Scientist: Let's start with an arginine near the target's N-terminus, which the starting antibody surrounds with acidic side chains and one aromatic ring. The target is a DUF1811 family protein from Thermicanus, and the binder is an antibody Fv. Here are the sequences, numbered sequentially along each chain.

Target: MQKRFSQYTKEELKEEANRLKEELTKTRAEGEHSRANVLEKRYYLALSYLKDPGEILPGVTYSILGDGRELMVEWIDGVMAWGYLYGDRSGEKVAFPIGQLAPKRTCRHH

Starting design: VH: EVQLVESGGGLVQPGGSLRLSCAASEFTFSSYTMSWVRQAPGKGLEWVSVIFTKGTTLYADSVKGRFTISRDNSKNTLYLQMNSLRAEDTGVYYCARSDDPIIDYWGQGTLVTVSS VL: DIQMTQSPSSLSASVGDRVTITCQASQDVSIYLNWYQQKPGKAPKLLIFDADTLQTGVPSRFSASGSGTDFTFTISSLQPEDIATYYCHQSQDFPQTFGQGTRLEIK

The predicted pose of the binder on its target:
Amino acid sequence: MQKRFSQYTKEELKEEANRLKEELTKTRAEGEHSRANVLEKRYYLALSYLKDPGEILPGVTYSILGDGRELMVEWIDGVMAWGYLYGDRSGEKVAFPIGQLAPKRTCRHH
Amino acid sequence: EVQLVESGGGLVQPGGSLRLSCAASEFTFSSYTMSWVRQAPGKGLEWVSVIFTKGTTLYADSVKGRFTISRDNSKNTLYLQMNSLRAEDTGVYYCARSDDPIIDYWGQGTLVTVSS
Amino acid sequence: DIQMTQSPSSLSASVGDRVTITCQASQDVSIYLNWYQQKPGKAPKLLIFDADTLQTGVPSRFSASGSGTDFTFTISSLQPEDIATYYCHQSQDFPQTFGQGTRLEIK
């Protein structure tokens, strides 16, 4: 019986994230792409509960992992970053888990 | 266990006002996003408004400018001020709690009837 | 706004039957699709969240699957207490939206 990730301890979350990552690897190798997509999104959600919400800043645009679009973050609530998709003029507010967000590519450096 | 108890519904004429309250207990109210969802008689569910933990609010287009959601965390109470009521606002109004952002608990609702 | 379309709008089935309800979103909602049960005169109750995960205390005869725009909800063996209206709900976008409901009857 699965409880929601918000109810997991950190140790339970780490164990589940590892399980999801392993299952994702197997599922991709088997060519089951639809199931792999679901597992990947659940993996990002599990990671979000292990991440400090303060690492995602309101007013900053982030890449959405596995998506190709960018999110302009307006506020954080729980583990969800809320805002609008970059270039979207509809005014719709959308959410992505913070574990699915990455800084836009930067030229490093060294 | 989570409890949500709505009050303040009743019969009101078009153009009138009502204020709904939702008393919350058995959870840390200030840590949860709260919503109002309504259901017209014999119809489906319609999201009305949300207030996030840090005070951001959003409204359905059908109620923008007429309804105001608010919360008093010291009283564990969610409110909906409804002004300029119309017949199409008639329905059962549910208080709802959200957790990331799934609605996980609902009150039993309070009936609002807008009729001449 | 994301429109949620359920099929069928109503259905009748016998105790023990397998029941399937579908939900189609007008835009990609990822896995953020939830299923609610509403019995007559009662508030809705969360059954399934994030496409396929059962809420605590929900019987295992309930299941669901899907992602993106096409989702399916199943009761593997219908019981008399399952008489209700069932709603899908997307929680990724505001306004959050519900399907129009599927009224399930025994017979």
């Amino acid at each position: 019986m699965q409880k929601r990730f918000s109810q997991y301890t950190k140790e339970e979350l780490k164990e589940e994230a590892n399980r999801l990552k392993e299952e994702l690897t197997k599922t991709r190798a088997e060519g089951e792409h639809s199931r792999a997509n679901v597992l990947e999104k659940r993996y990002y959600l599990a990671l979000s509960y292990l991440k400090d919400p303060g690492e995602i800043l309101p007013g900053v645009t982030y890449s959405i992992l596995g998506d190709g679009r960018e999110l302009m973050v307006e506020w954080i609530d729980g583990v969800m970053a809320w805002g609008y998709l970059y270039g979207d003029r509809s005014g719709e507010k959308v959410a992505f888990p913070i574990g699915q967000l990455a800084p836009k590519r930067t030229c490093r450096h060294h | 266990e989570v409890q949500l108890v709505e009050s303040g519904g009743g019969l009101v004429q078009p153009g009138g006002s009502l204020r709904l309250s939702c008393a919350a207990s058995e959870f840390t109210f200030s840590s949860y996003t709260m919503s109002w969802v309504r259901q017209a008689p014999g119809k489906g569910l319609e999201w009305v408004s949300v207030i996030f933990t840090k005070g951001t609010t959003l409204y359905a287009d059908s109620v923008k400018g007429r309804f105001t959601i608010s919360r008093d965390n010291s009283k564990n109470t969610l409110y909906l001020q409804m002004n300029s009521l119309r017949a199409e606002d008639t329905g059962v109004y549910y208080c709802a709690r959200s957790d990331d952002p799934i609605i996980d608990y609902w009150g039993q609702g309070t009936l609002v009837t807008v009729s001449s | 706004d994301i429109q949620m379309t359920q099929s069928p709008s109503s259905l009748s089935a016998s105790v023990g039957d397998r029941v399937t309800i579908t939900c189609q979103a007008s835009q990609d909602v990822s896995i953020y699709l939830n299923w609610y049960q509403q019995k007559p005169g009662k508030a809705p109750k969360l059954l399934i969240f994030d496409a396929d995960t059962l809420q605590t205390g929900v019987p295992s005869r309930f299941s669901a699957s899907g992602s993106g725009t096409d989702f399916t909800f199943t009761i593997s063996s219908l019981q008399p207490e399952d008489i209700a209206t069932y709603y899908c709900h997307q929680s990724q976008d505001f306004p959050q939206t519900f399907g129009q409901g599927t009224r399930l009857e025994i017979k």

Colleague: That arginine is the target's R4. Heavy-chain D99 and D104 form salt bridges with it, and light-chain F49 rests against it. Nearby, heavy-chain CDR-H2 covers the target's W75, D77 and W82, while the light chain reaches V38, K41 and R42 on one side and E92 to A95 on another. Everything we say here about structure or binding comes from computation; none of it has been measured.

Scientist: Take heavy-chain T53R, in CDR-H2. T53 hydrogen-bonds to the target's D77 through both backbone and side chain. Is the mutation beneficial, detrimental or neutral?

Colleague: Beneficial, by a large predicted margin, so R53 joins the baseline. The backbone hydrogen bond stays, and the arginine adds a salt bridge to D77. The likely reason is charge: a positive side chain now faces a negative one.

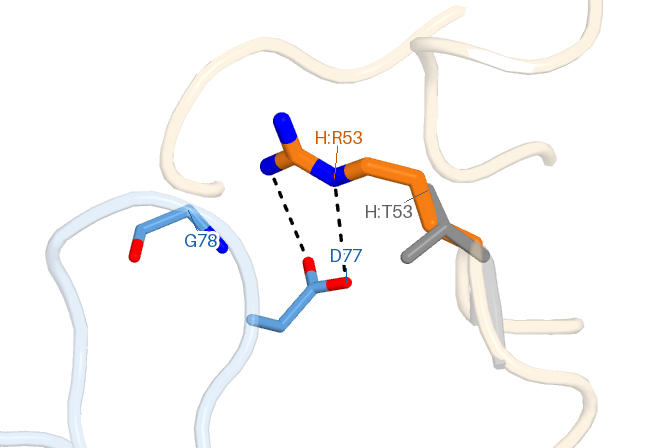
Close-up of heavy-chain T53R near the target's D77 and G78, with the old side chain gray, the new one orange and the target's residues blue. These views use one predicted model apiece and draw its polar contacts as dashes; the text follows the consensus of the predictions, so the two can differ.

Scientist: Next, heavy-chain D100I in CDR-H3 together with light-chain T56N in CDR-L2. D100 hydrogen-bonds to the target's Y49 and the backbone of V79, and touches V79 and M80. T56 hydrogen-bonds to the backbone of Q2. Does the pair affect how the binder binds?

Colleague: It seems to: predicted binding weakens greatly, and the baseline stays. The model gives no dependable placement for this variant, so there are no new contacts to read. Isoleucine can't replace the aspartate's hydrogen bonds, which may contribute, but the two mutations can't be separated.

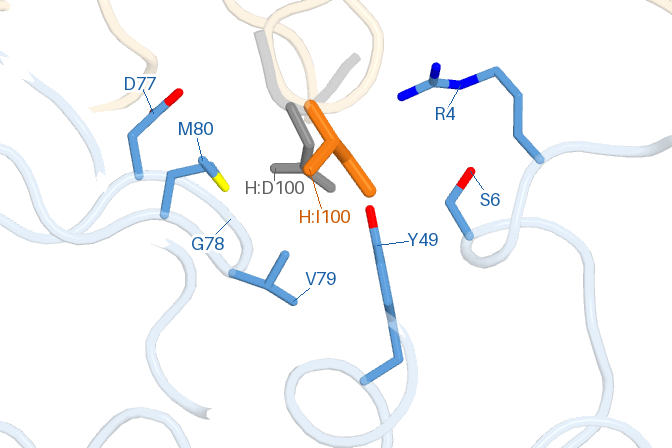
Close-up of heavy-chain D100I laid onto the earlier design's pose, with the target's R4, S6, Y49, D77, G78, V79 and M80.

Scientist: Same heavy-chain position, now D100F, with light-chain Q27Y in CDR-L1. D100 has the contacts we just described, and Q27 only grazes the target's E92. Gain, loss or neutral?

Colleague: Loss, and a large one in the predictions; the baseline is unchanged. The modelled binder sits differently on the target, with F100 against M72 and Y84 and light-chain Y27 against C107. Phenylalanine's side chain can't hydrogen-bond to Y49 as aspartate does, a plausible factor, though Q27Y may share the blame.

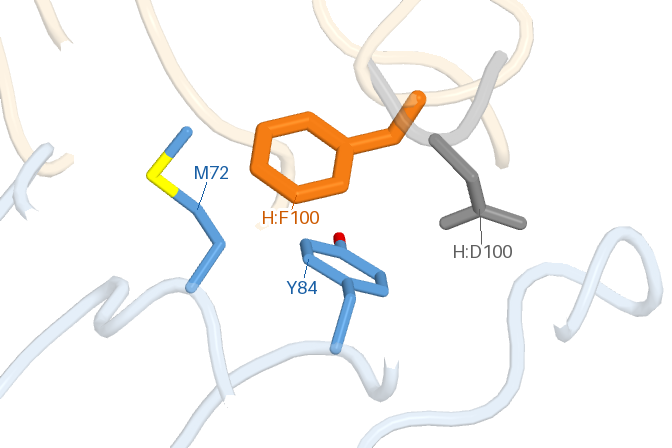
Close-up of heavy-chain D100F, with the old binder laid onto the new pose and the target's M72 and Y84 drawn.

Scientist: Back to CDR-H2 for heavy-chain R53F alone. In the baseline, R53 makes a salt bridge and a backbone hydrogen bond to the target's D77. Does binding survive intact?

Colleague: No, it is predicted to weaken greatly, so R53 stays. No reliable arrangement emerges for the variant, which leaves its contacts unknown. The simplest inference is that phenylalanine has no charge to offer D77.

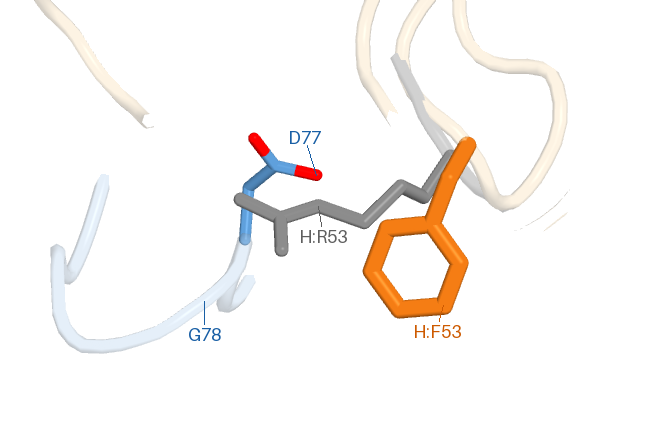
Close-up of heavy-chain R53F laid onto the earlier design's pose, with the target's D77 and G78.

Scientist: One residue back, heavy-chain F52Y, paired with light-chain L54F in CDR-L2. F52 lies against the target's W75, D77 and W82; L54 makes only slight contact with Q2. Beneficial, detrimental or neutral?

Colleague: Detrimental, again by a large predicted margin, and neither mutation is kept. The model can't place this variant with confidence either. Tyrosine does add a polar hydroxyl to a ring that sits between tryptophans, but nothing here shows whether that or L54F is responsible.

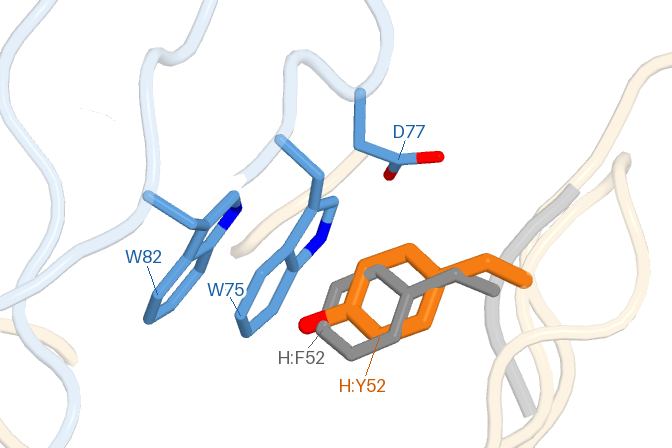
Close-up of heavy-chain F52Y laid onto the earlier design's pose, with the target's W75, D77 and W82.

Scientist: Now light-chain D52E, in CDR-L2. D52 forms a salt bridge with the target's R42. Does the longer acid affect binding?

Colleague: It doesn't appear to; the predictions put it level with the baseline, which stays as it was. E52 pairs with R35 instead and touches V38, while neighboring light-chain D50 takes up a salt bridge with R42. The negative charge is kept and finds another basic partner, which probably explains the tie.

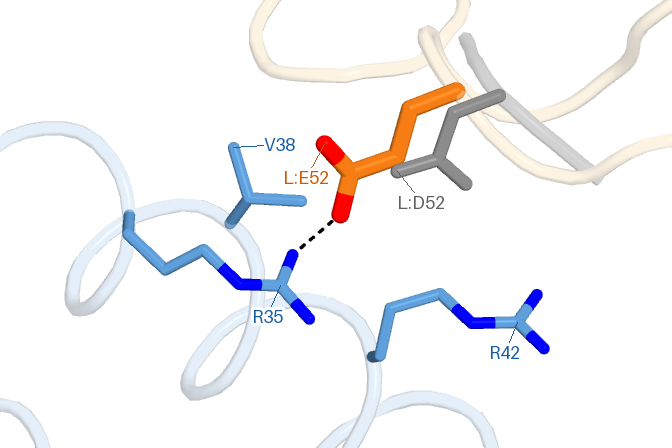
Close-up of light-chain D52E, with the target's R35, V38 and R42.

Scientist: Then heavy-chain F52P with light-chain F49P, a framework position beside CDR-L2. F52 covers the target's W75, D77 and W82, and F49 rests on R4. Gain, loss or neutral?

Colleague: Loss, a clear one in the predictions, so both phenylalanines stay. P52 still touches W75 and D77 but not W82, and P49 still meets R4. Proline is smaller and has no aromatic ring, so thinner coverage is a fair guess. The variant doesn't say which position matters more.

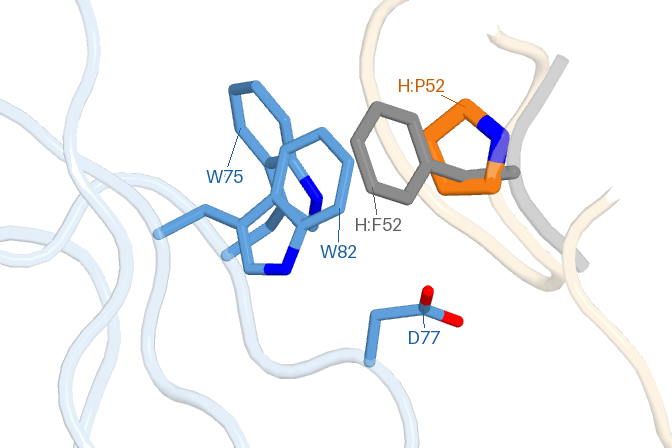
Close-up of heavy-chain F52P, with the target's W75, D77 and W82.

Scientist: Two arginines next: heavy-chain T33R in CDR-H1 and light-chain D93R in CDR-L3. T33 hydrogen-bonds to the target's D77. D93 touches V94 but sits near E92, negative beside negative. Does binding survive the pair intact?

Colleague: Yes, and it is predicted to improve clearly, so both arginines enter the baseline. R93 keeps V94 and forms a salt bridge with E92, though it also lies near the positive R69. R33 makes only light contact with D77 and W82. Reversing the charge beside E92 is the likeliest help, but the two mutations came together and share the credit.

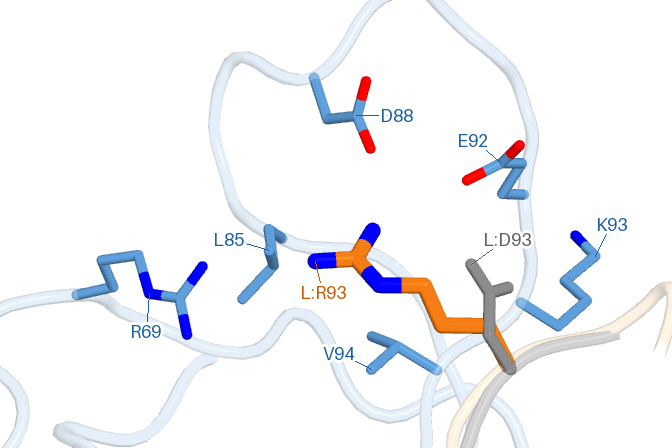
Close-up of light-chain D93R, with the target's R69, L85, D88, E92, K93 and V94.

Scientist: On that new baseline, heavy-chain D100N alone. D100 hydrogen-bonds to the target's Y49 and touches V79. Beneficial, detrimental or neutral?

Colleague: Neutral, as predicted, and D100 stays. N100 keeps the hydrogen bond to Y49, although heavy-chain R53 loses its backbone hydrogen bond to D77. Asparagine is also polar and close in size, which suggests that the negative charge itself isn't essential here.

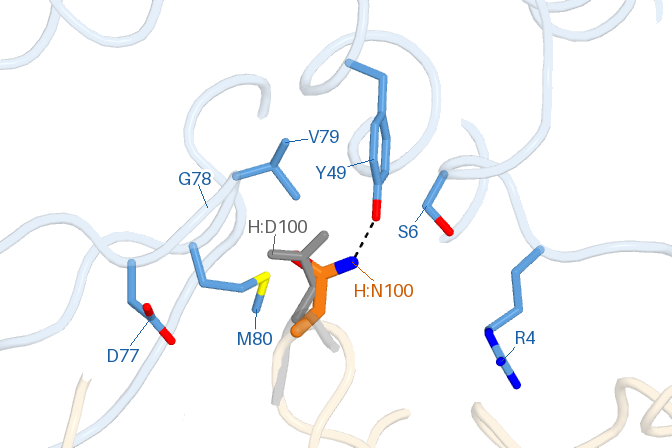
Close-up of heavy-chain D100N, with the target's R4, S6, Y49, D77, G78, V79 and M80.

Scientist: Heavy-chain R33Y with light-chain F49E. R33 lightly touches the target's D77 and W82, and F49 rests on R4. Does the combination affect binding?

Colleague: It seems to: predicted binding weakens, and the baseline holds. Y33 makes the same light contacts as R33, while E49 gains salt bridges with both R4 and R42. Those new bridges evidently don't make up for what is lost, perhaps including the phenylalanine's nonpolar surface. This pair alone can't assign the cost.

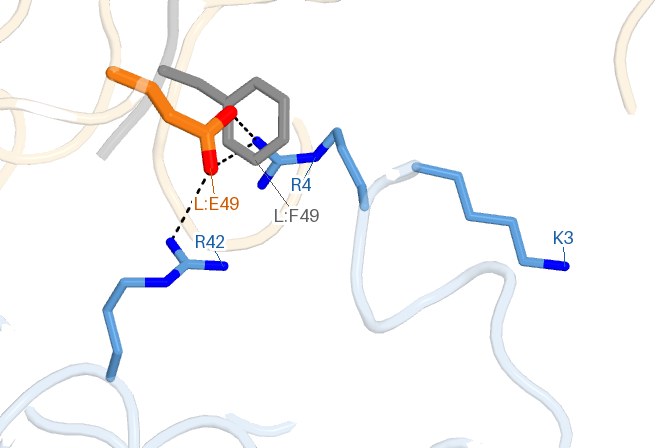
Close-up of light-chain F49E, with the target's K3, R4 and R42.

Scientist: Then consider light-chain F49D by itself, with F49 against the target's R4 as before. Gain, loss or neutral?

Colleague: Loss, a plain one in the predictions, so F49 remains. D49 does form a salt bridge with R4, but heavy-chain D100 loses its hydrogen bond to Y49. With no second mutation involved, this one shows the acid itself costing binding in the model. The likely reason is that R4 already has acidic partners, and the aromatic surface is harder to replace.

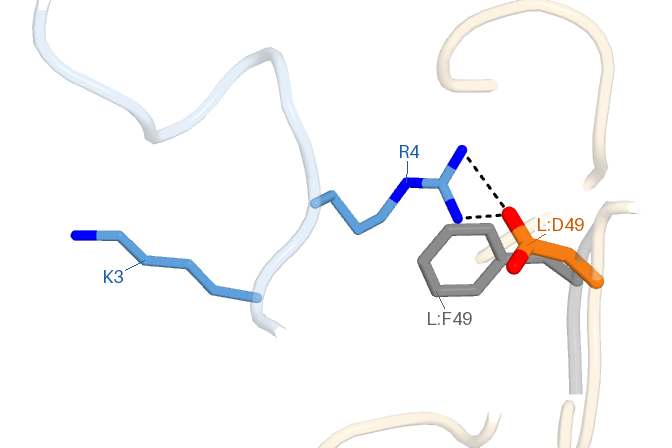
Close-up of light-chain F49D, with the target's K3 and R4.

Scientist: Light-chain I31R, in CDR-L1. I31 lies against the target's V38, K41 and R42. Does binding survive it intact?

Colleague: No, it is predicted to weaken greatly, and I31 stays. R31 still touches V38 and K41, so the contacts alone don't account for the size of the drop. A plausible reason is that a nonpolar side chain gives way to a positive one beside two basic residues.

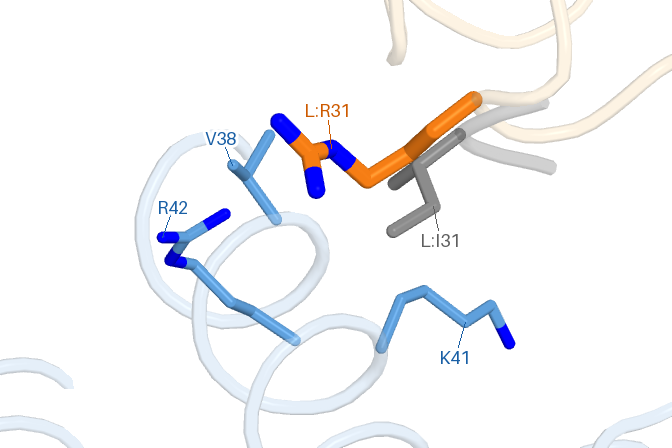
Close-up of light-chain I31R, with the target's V38, K41 and R42.

Scientist: In CDR-L3, light-chain Q92I with Q96W. Q92 touches the target's V94 and hydrogen-bonds to A95 through both its backbone and its side chain. Q96 just brushes W82. Beneficial, detrimental or neutral?

Colleague: Detrimental, with a large predicted drop, so both glutamines stay. I92 keeps V94 and the backbone pairing with A95 but loses the side-chain hydrogen bond, which isoleucine can't make. W96 has no lasting contact with the target. The lost hydrogen bond may matter, but the bulky tryptophan is a confounder.

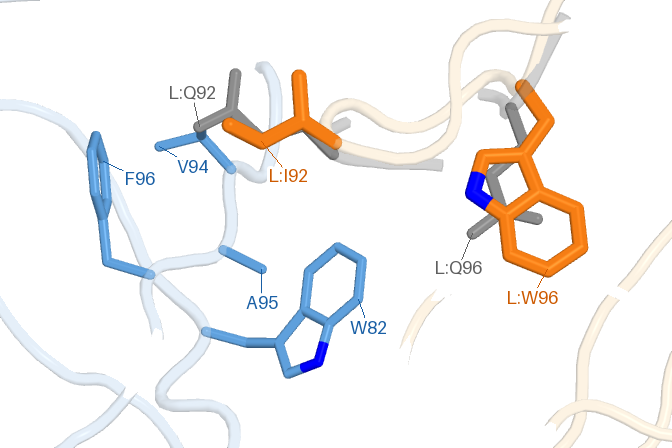
Close-up of light-chain Q92I and Q96W, with the target's W82, V94, A95 and F96.

Scientist: Back to R4, with heavy-chain D99Q in CDR-H3. D99 forms a salt bridge with the target's R4 and hydrogen-bonds to S6. Does the mutation affect binding?

Colleague: It doesn't appear to; the prediction is a tie, and D99 stays in the baseline. Q99 keeps the hydrogen bond to S6 but gives up the salt bridge. Glutamine is still polar, and R4 has another acidic partner in heavy-chain D104, which may be why the loss is tolerated.

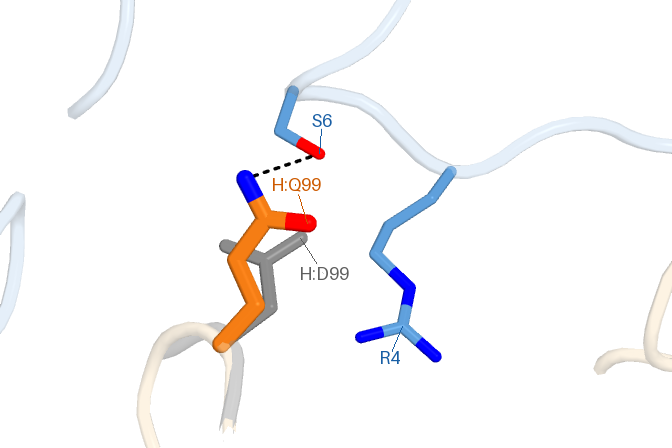
Close-up of heavy-chain D99Q, with the target's R4 and S6.

Scientist: Light-chain I31Y with D50Y. I31 covers the target's V38, K41 and R42, and D50, in CDR-L2, barely meets L45. Gain, loss or neutral?

Colleague: Loss, and a large one as predicted, so the baseline stands. Y31 holds on to K41, now with a hydrogen bond to its backbone, but no longer touches V38 or R42. Y50 lies against L45. Swapping isoleucine for a larger, more polar side chain may be part of it, but D50Y also removes an acid from a basic patch.

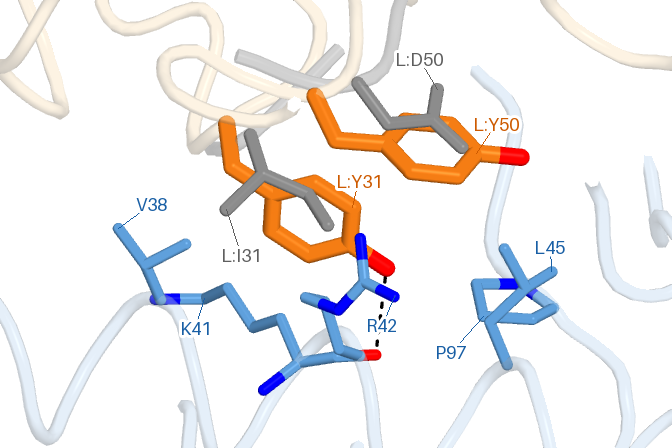
Close-up of light-chain I31Y and D50Y, with the target's V38, K41, R42, L45 and P97.

Scientist: Light-chain L54F again, this time with Q92E. L54 makes slight contact with the target's Q2; Q92 touches V94 and hydrogen-bonds to A95. Does binding survive intact?

Colleague: No, it is predicted to weaken greatly, and neither mutation is kept. F54 finds no steady partner, and E92 only skims K93, V94 and A95, without the hydrogen bonds to A95. Losing those is a reasonable suspect, but L54F is present too.

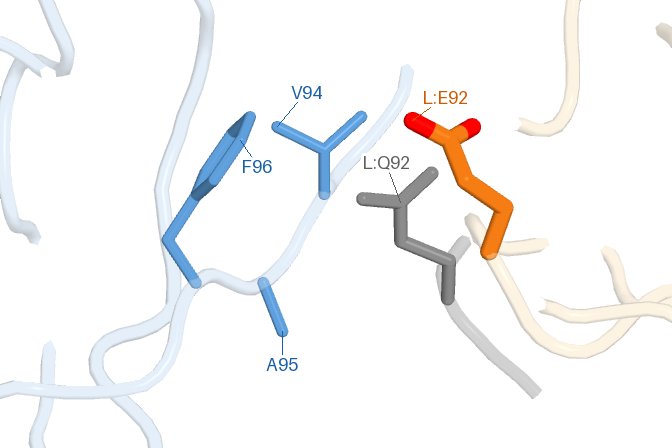
Close-up of light-chain Q92E, with the target's V94, A95 and F96.

Scientist: Light-chain T56I on its own. T56 hydrogen-bonds to the backbone of the target's Q2. Beneficial, detrimental or neutral?

Colleague: Neutral in the predictions, so T56 stays. I56 can't make that hydrogen bond and has only a faint contact with Q2. The bond is probably worth little at this edge of the interface.

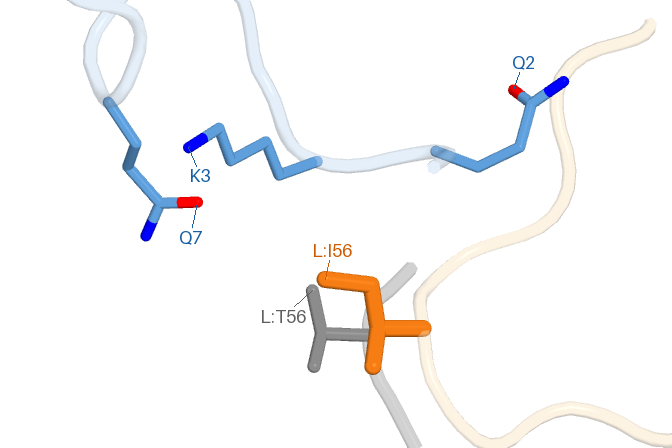
Close-up of light-chain T56I, with the target's Q2, K3 and Q7.

Scientist: Heavy-chain P101L in CDR-H3 with light-chain Q55D in CDR-L2. P101 touches the target's M80, and Q55 makes marginal contact with R4. Does the pair affect binding?

Colleague: It seems to: predicted binding improves clearly, and both mutations join the baseline. L101 reaches M80, W82 and A95, while D55 forms a salt bridge with R4. More nonpolar contact and an added opposite charge both make sense as reasons, but nothing separates their shares.

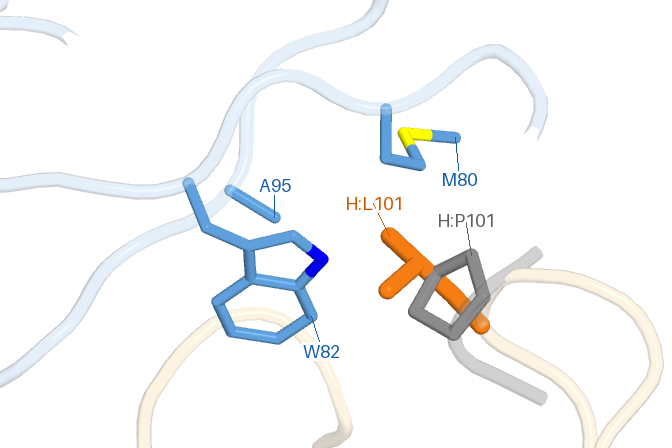
Close-up of heavy-chain P101L, with the target's M80, W82 and A95.

Scientist: So where does the design end up?

Colleague: That baseline is the best design overall, with a large predicted improvement over the start. It carries heavy-chain T33R, T53R and P101L, and light-chain Q55D and D93R. In its model, heavy-chain R33 and R53 both form salt bridges with the target's D77.

Final design: VH: EVQLVESGGGLVQPGGSLRLSCAASEFTFSSYRMSWVRQAPGKGLEWVSVIFRKGTTLYADSVKGRFTISRDNSKNTLYLQMNSLRAEDTGVYYCARSDDLIIDYWGQGTLVTVSS VL: DIQMTQSPSSLSASVGDRVTITCQASQDVSIYLNWYQQKPGKAPKLLIFDADTLDTGVPSRFSASGSGTDFTFTISSLQPEDIATYYCHQSQRFPQTFGQGTRLEIK

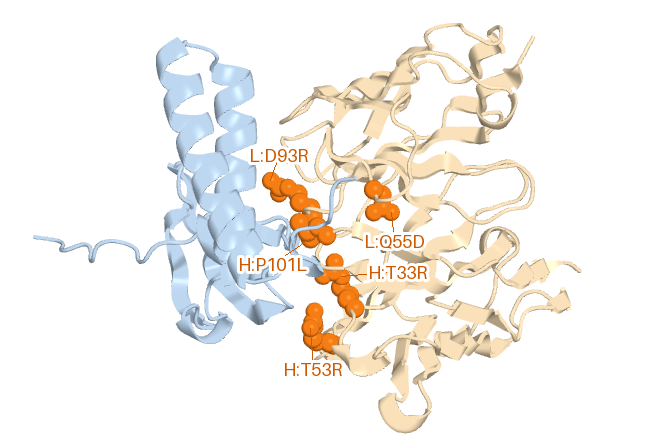
The whole final complex, with the target pale blue, the binder pale orange, and the side chains that differ from the start as orange spheres.

Scientist: What does this target want from a binder, then?

Colleague: The predictions favor matching charge at its edges and nonpolar side chains over its greasy middle. The clearest case is D77, which wants a positive partner: arginine at heavy-chain 53 gains when it arrives and loses heavily when phenylalanine replaces it. Arginines at heavy-chain 33 and light-chain 93 also go with a gain, the latter facing E92, but only as a pair.

Scientist: And R4, where we began?

Colleague: It attracts acids, but where they come from matters. Light-chain D55 arrives with a gain shared with L101, and heavy-chain D99 can become glutamine at no predicted cost. Light-chain 49 should stay phenylalanine: aspartate there loses on its own despite its salt bridge, and glutamate and proline lose in company.

Scientist: What about the nonpolar surface?

Colleague: Around W75, M80 and W82, the predictions favor phenylalanine at heavy-chain 52 and leucine at 101, though every test of those two came with a second mutation. Light-chain I31 suits the patch by V38 and K41. Arginine there is clearly unfavorable in the model, and tyrosine looks poor, with D50Y as a confounder.

Scientist: Which positions need a polar side chain?

Colleague: Heavy-chain 100, next to Y49, takes aspartate or asparagine equally well; isoleucine and phenylalanine both coincide with large losses, each alongside another mutation. Light-chain Q92, at A95, is best left alone, with the same caveat. Light-chain 52 accepts either acid near the basic patch, and light-chain 56 accepts threonine or isoleucine. L54F is worth avoiding for now, since it appears in two losing pairs, but it is never tested alone. The broader lesson is that a new salt bridge doesn't guarantee better predicted binding if it replaces a side chain already doing useful work.